Engineer: The target is a bacterial glyoxalase/bleomycin resistance protein/dioxygenase.

Target sequence: MQDHLMTTNTILYCKEWEKTVGFYRDRLRLPVLFSTDWFVEFRLNAVSRLSIADEKRSSVKSCGGEGVTLALEVDDIETVWERSESAGLKPTAVRKHPWDARVFHLFDPEGHRMEIWQSSKHGAAQGPGTKQRDTAQ

Starting minibinder sequence: SVNEEDYTIIITAEENADGTYTFPVRIYDRSGALVLPGSYSDGSRDPLDRRATRAAREAALRALRVQLNR

Backbone model:
């Protein structure tokens, strides 16, 4: 299956459907690809999508956000954090993990945890003798 | 759905103020009842964009499956 996989789409079934759609569409400003009165599909990037479905129109029920973390890698975490704070999303403080990633969290109105993170470029084409040490290339 | 019941899928194109197109999708069941009103947009500037209309069809069918619990 792995070498045949073309795209992914995560569908979250929500009790607070309208508020949750508004969080992604209006506050996070994710592009809307498709919309109905009970189902909105957002583009995350070229191969990844996020869809928000109203549980009242499906037999699949909301988990209340339990057991789910949406982990989104970004290329400018400080800008994303500032925009999140300005939009009133109550982001956590940006913290550095021991593996040199920076991270903060958001929660959508349904209770899903979002992890926004940025990789350090330590392992990219760094040469020997840098502070990233011997991780050289 | 696999019930052999015919659905009719109508996709049109509407120009937005910024010159991109929205592609409304309407799915009707065999009796002619509207079962899915929807709208697709990905920034296309071509009202005849085959990729966009295929994506619109697939997204609409995905939404319909959610409603039918299939």
């Amino acid at each position: 299956m792995q070498d045949h996989l073309m795209t992914t789409n995560t569908i979250l079934y929500c009790k607070e459907w309208e508020k949750t759609v508004g969080f992604y569409r209006d506050r996070l400003r994710l592009p809307v690809l498709f919309s109905t009165d009970w189902f909105v599909e957002f583009r995350l990037n070229a191969v990844s999508r996020l869809s928000i479905a109203d549980e009242k129109r499906s037999s699949v029920k909301s988990c209340g956000g339990e057991g789910v973390t949406l982990a989104l890698e970004v290329d400018d975490i400080e800008t994303v954090w500032e925009r999140s704070e300005s939009a009133g999303l109550k982001p956590t403080a940006v913290r550095k993990h021991p593996w040199d990633a920076r991270v903060f969290h958001l929660f959508d109105p349904e209770g899903h945890r979002m992890e926004i993170w940025q990789s350090s470029k330590h392992g990219a084409a760094q040469g020997p003798g840098t502070k990233q040490r011997d991780t050289a290339q | 759905s696999v019930n052999e019941e015919d659905y009719t899928i109508i996709i049109t194109a509407e120009e937005n103020a910024d010159g991109t197109y929205t592609f409304p999708v309407r799915i009707y069941d065999r009796s002619g009842a509207l079962v899915l009103p929807g709208s697709y947009s990905d920034g296309s500037r071509d009202p005849l964009d085959r990729r966009a209309t295929r994506a619109a069809r697939e997204a609409a069918l995905r939404a319909l499956r959610v409603q039918l619990n299939r």

Analyst: All structures and binding outcomes here are computer predictions, not measurements.

Engineer: The first mutant has A60R and Q67L in the binder's helix, where Ala60 rests on target Phe34 and Gln67 on target Trp38. Do you estimate that they strengthen, weaken or preserve binding?

Analyst: They weaken it greatly, by this estimate. No reliable bound arrangement emerges. A long, charged arginine may fit poorly against that phenylalanine, but either swap could be responsible. The starting design remains the parent.

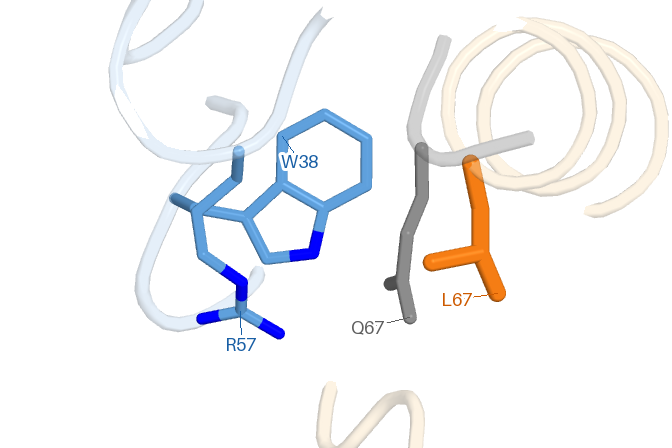
Binder swap Q67L beside target Trp38 and Arg57, with the old side chain gray, the new one orange and target residues blue. These views use one predicted model apiece and draw its polar contacts as dashes; the description keeps to bonds found in a majority of the models.

Engineer: Binder Ile11 has no persistent target contact, while Ser39 forms a backbone hydrogen bond with target Ser35. Following I11V and S39A, both in strands, how does the mutant compare with the parent?

Analyst: It is predicted to bind comparably, so neither swap is kept. Val11 still lacks a lasting contact, and Ala39 retains the bond, which needs no side-chain hydroxyl.

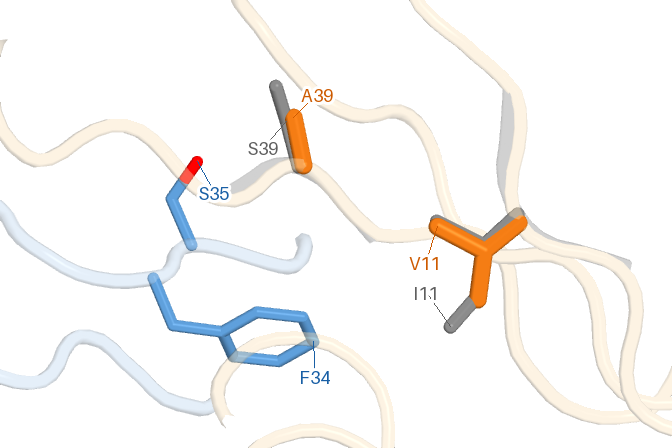
Binder swaps S39A and I11V, with target Phe34 and Ser35.

Engineer: Binder Tyr40 lies against target Leu33 and Phe34. In the binder's helix, Arg62 forms a salt bridge with target Glu41, near target Arg49. Is the Y40K and R62V mutant tighter or looser?

Analyst: Much looser, as modelled, with no dependable placement on the target. Giving up both aromatic packing and a charge pair probably explains it, though their shares cannot be separated.

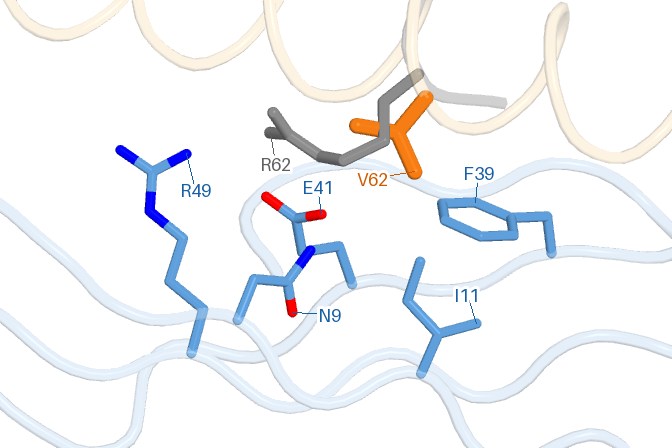
Binder swap R62V, with target residues including Glu41 and Arg49.

Engineer: What verdict would you give S39A alone, at the backbone link to target Ser35?

Analyst: Neutral; predicted binding is flat, and the parent stays. The link survives, suggesting that serine's hydroxyl adds little.

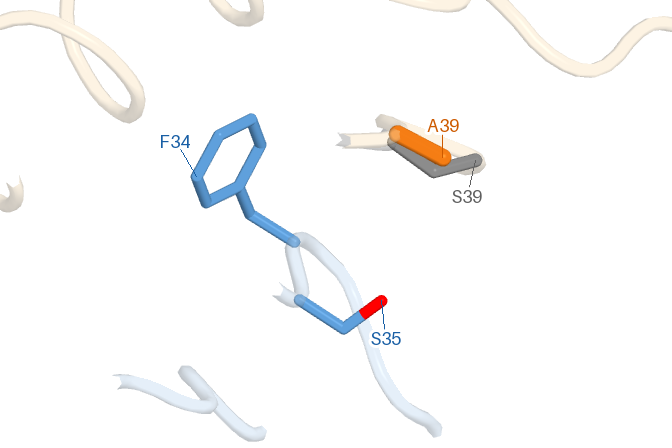
Binder swap S39A, with target Phe34 and Ser35.

Engineer: Does R62W, replacing the salt-bridge partner of target Glu41, make the binder stick better?

Analyst: No, predicted binding is worse, and the binder's placement becomes uncertain. Tryptophan cannot balance glutamate's charge, which is a likely cause.

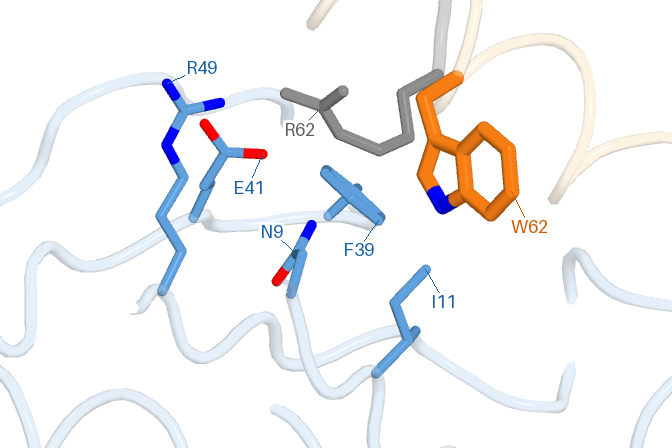
Binder swap R62W, with target Ile11, Phe39, Glu41 and Arg49.

Engineer: Binder Glu15, in a strand, and Arg30, in a loop, make no consistent contact with the target. Would E15R with R30L strengthen, weaken or preserve binding?

Analyst: Strengthen it, by this estimate, and this mutant becomes the parent. Neither new residue settles against the target, so the contacts don't explain the gain.

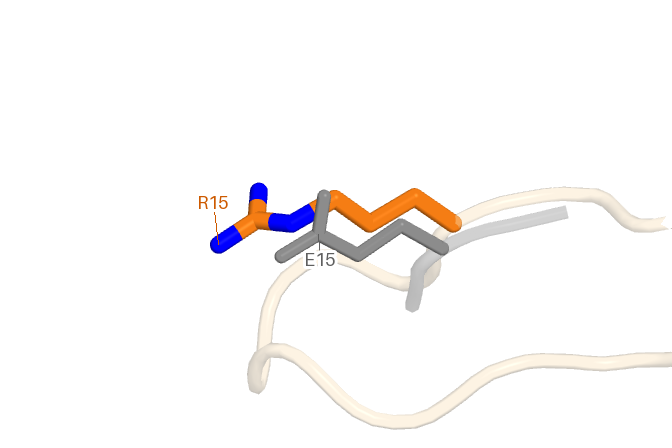
Binder swap E15R, with no target residue near enough to draw.

Engineer: Binder Gly38, in a strand, grazes target Phe34, Ser35 and Thr36. Binder Asn69, in the terminal loop, hydrogen-bonds to target Ser59. Following G38L and N69S, how does binding compare?

Analyst: It is computed to be far worse than the parent's, with no trustworthy bound structure. Leucine may crowd the paired strands where glycine fits easily, although N69S could also contribute.

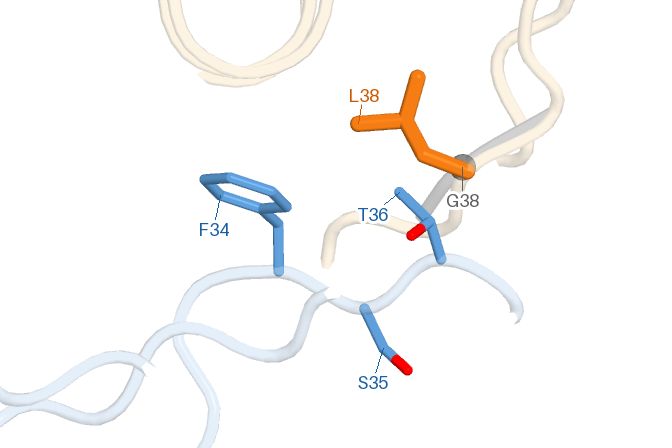
Binder swap G38L, with target Phe34, Ser35 and Thr36.

Engineer: S39A with N69G changes the binder residues bonded to target Ser35 and Ser59, respectively. Is that mutant tighter or looser than the parent?

Analyst: Tighter, by prediction, and both swaps carry forward. Ala39 keeps its backbone bond, while Gly69 only brushes target Ser59. Target Trp38 now meets binder Ala63 and Val66 instead of Leu36 and Pro37, and binder Gln67 loses a hydrogen bond to target Arg57. Since S39A alone is neutral in the starting design, N69G is the likelier cause, perhaps because a flexible glycine lets the helix settle differently.

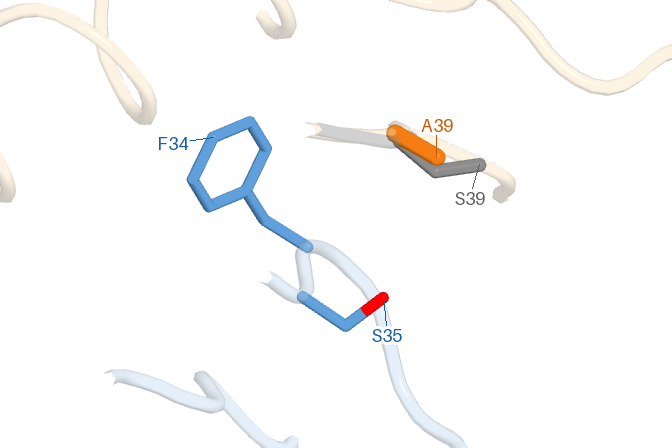
Binder swap S39A, with target Phe34 and Ser35.

Engineer: Binder Pro37, in the pairing strand, now just skims target Ser35 and Thr36. What is your verdict on P37V?

Analyst: Favourable; predicted binding goes up, making this the parent. Val37 touches the same residues just as lightly, but binder Gly69 gains a backbone hydrogen bond to target Ser59. Valine suits a strand better than proline, so the benefit may come through backbone shape.

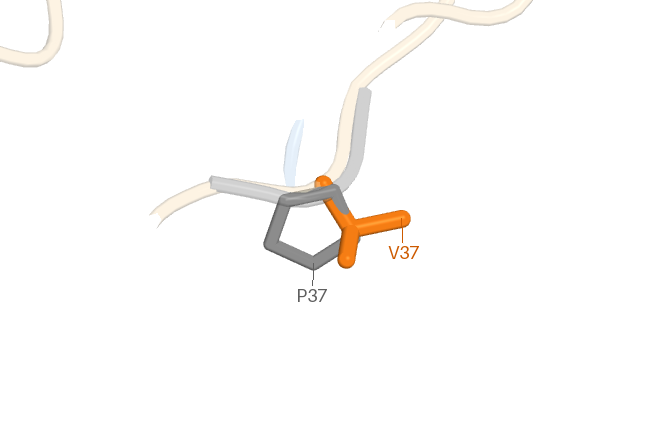
Binder swap P37V, with no target residue close enough to show.

Engineer: Binder Tyr40 covers target Leu33 and Phe34, and binder Gln67 leans on target Trp38. Do Y40V and Q67D make it stick better?

Analyst: No, modelled binding is far worse. Both new residues keep those partners, and Asp67 adds a salt bridge with target Arg57. However, binder Ser41 loses its bond to target Leu33, and binder Val66 loses its bonds to target Ser59. Binder Arg70 also moves against target Arg57 and Ser58, bringing like charges together. These costs plausibly outweigh the new bridge.

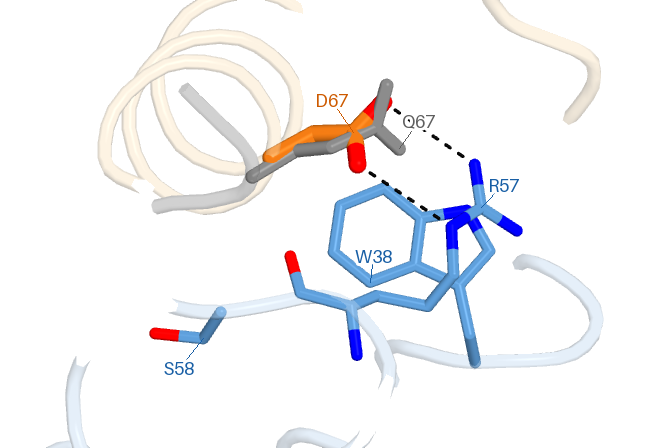
Binder swap Q67D, with target Trp38, Arg57 and Ser58.

Engineer: A39S restores serine at the backbone link to target Ser35. Does it strengthen, weaken or preserve binding?

Analyst: Preserves it, by this estimate, and the parent keeps Ala39. The bond holds with either residue, further suggesting that N69G drives the gain it shares with S39A.

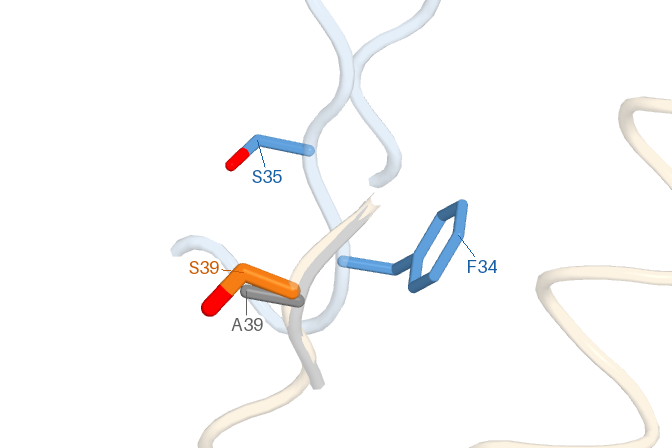
Binder swap A39S, with target Phe34 and Ser35.

Engineer: Binder Ser41 pairs its backbone with target Leu33, and binder Gln67 contacts target Trp38. Following S41T and Q67I, how does the mutant compare?

Analyst: It is expected to bind worse than the parent. Both local contacts persist, but binder Val66 and Gly69 lose their hydrogen bonds to target Ser59. A beta-branched isoleucine might disturb the helix end, though neither swap is isolated.

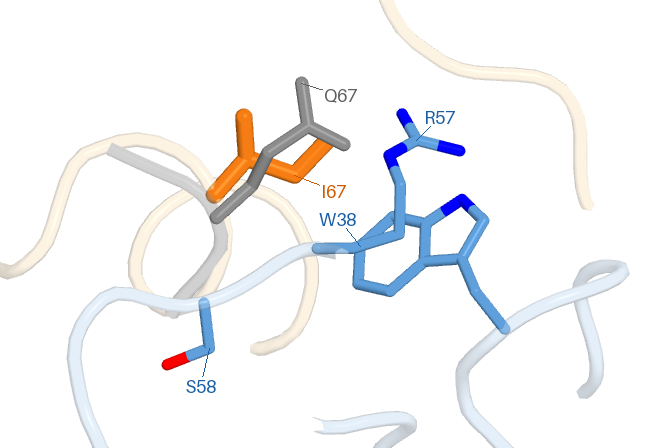
Binder swap Q67I, with target Trp38, Arg57 and Ser58.

Engineer: In this parent, Arg62 still pairs with target Glu41 near target Arg49. Is an R62W mutant tighter or looser in this setting?

Analyst: Looser, as predicted. Trp62 finds a hydrophobic contact with target Ile11, but the salt bridge is gone. That charge pair seems worth having despite the positive neighbour.

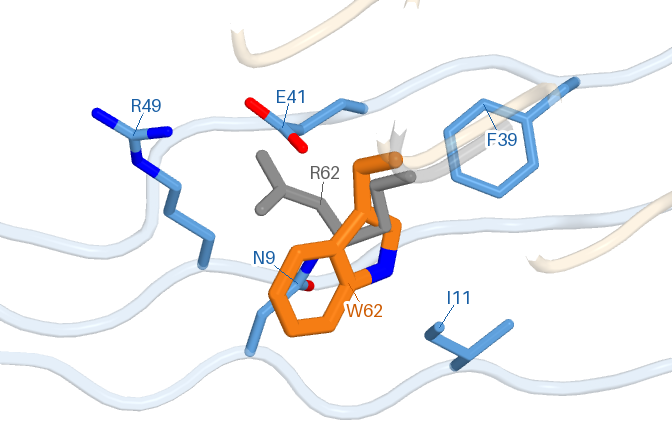
Binder swap R62W, with target residues including Ile11 and Glu41.

Engineer: Binder helix residues Ala59 and Ala60 both sit against target Phe34. What verdict would you give A59R with A60I?

Analyst: Unfavourable; computed binding goes down. Both still touch that ring, and Arg59 forms a salt bridge with target Glu41 while approaching the like-charged target Arg49. Binder Ala63 leaves target Phe39, and binder Val66 loses its bonds to target Ser59. The added bulk may prop the helix away.

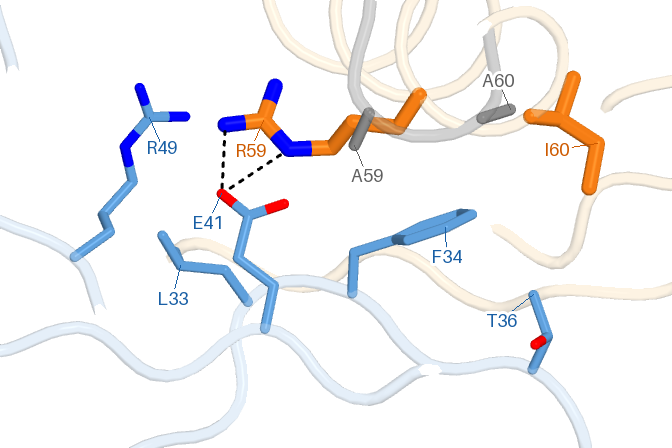
Binder swaps A59R and A60I, with target Phe34, Glu41 and Arg49.

Engineer: Binder Gly38 lightly touches target Phe34 through Thr36, and binder Ala63 nestles against target Trp38 and Phe39. Do G38A and A63L improve its grip?

Analyst: No, predicted binding is much worse. Ala38 presses on target Phe34, Leu63 reaches target Phe34, Thr36, Trp38 and Phe39, and binder Gln67 gains a hydrogen bond to target Trp38. Yet binder Val66 loses its packing with target Tyr13 and its bonds to Ser59. The larger side chains may act as wedges, adding local contact while displacing the helix end.

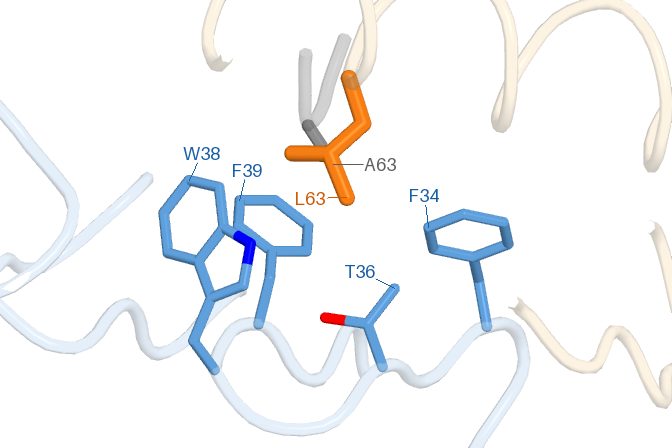
Binder swap A63L, with target Phe34, Thr36, Trp38 and Phe39.

Engineer: Target Phe34 is only grazed by binder strand residue Val25 and sits against binder Ala60. Would V25M with A60F strengthen, weaken or preserve binding?

Analyst: Weaken it, by this estimate. Binder Met25, Phe60 and Ala63 all meet that ring, and binder Leu36 regains target Trp38. The contacts don't account for the decline, though crowding is possible.

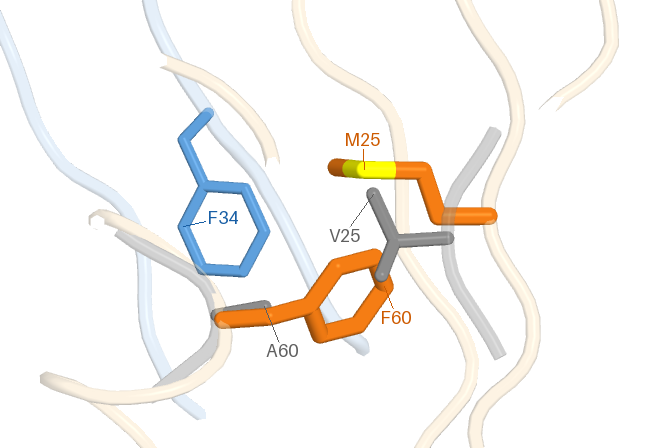
Binder swaps A60F and V25M, with target Phe34.

Engineer: In the binder's helix, Arg50 has no stable target contact. Val66 lies against target Ile11, Tyr13, Trp38 and Phe39, with its backbone bonded to target Ser59. Following R50P and V66L, how does binding compare?

Analyst: It is predicted to be about the same, so the parent stays. Pro50 has no stable contact either, and Leu66 keeps the same packing partners and the bond to the backbone of target Ser59. Other bonds to that serine from binder positions 66 and 69 disappear, while binder Gln67 gains one to target Trp38. This patch apparently tolerates a slightly larger aliphatic residue.

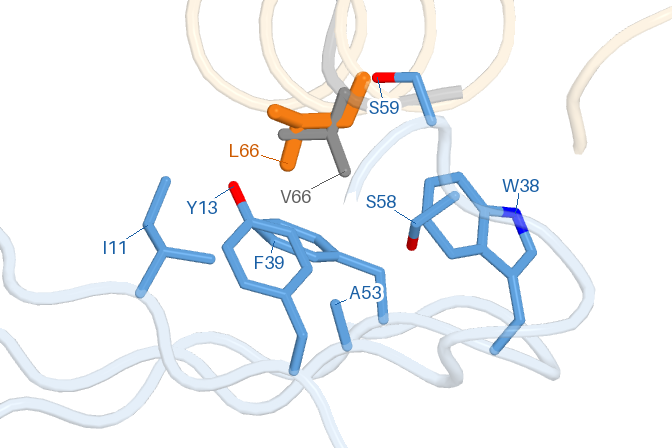
Binder swap V66L, with target Ile11, Tyr13, Trp38, Phe39 and Ser59.

Engineer: Which design is best overall?

Analyst: The parent carrying E15R, R30L, P37V, S39A and N69G. It has a confidently modelled interface and is predicted to bind far better than the start.

Final sequence: SVNEEDYTIIITAERNADGTYTFPVRIYDLSGALVLVGAYSDGSRDPLDRRATRAAREAALRALRVQLGR

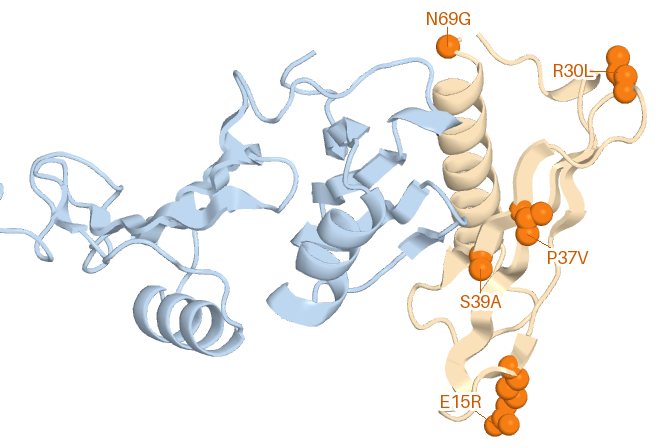
The whole final complex, with the target pale blue, the binder pale orange and side chains that differ from the start as orange spheres.

Engineer: What does this target want from a binder?

Analyst: The predictions favour a paired strand beside a close-fitting helix. On the strand, binder positions 39 and 41 bond through their backbones to target Ser35 and Leu33. Alanine or serine serves at 39, and the best design keeps Ser41, with Tyr40 covering target Leu33 and Phe34. Valine is preferred to proline at binder position 37.

On the helix, they favour small residues facing the target's rings: binder Ala59 and Ala60 against target Phe34, and binder Ala63 against target Trp38 and Phe39. Binder Arg62 supplies the charge for target Glu41, valine or leucine at 66 covers the hydrophobic patch around target Ile11 and Tyr13, and binder Gln67 rests on target Trp38. Glycine appears to suit binder position 69, near target Ser59. E15R and R30L help as a pair, for no evident contact reason.

The predictions argue against removing binder Arg62. With less certainty, because those swaps come in pairs, they also disfavour replacing binder Tyr40 or Gln67 and enlarging positions 38, 59, 60 or 63. Extra packing or a new salt bridge looks like a poor trade when binder Val66 loses its backbone hold on target Ser59.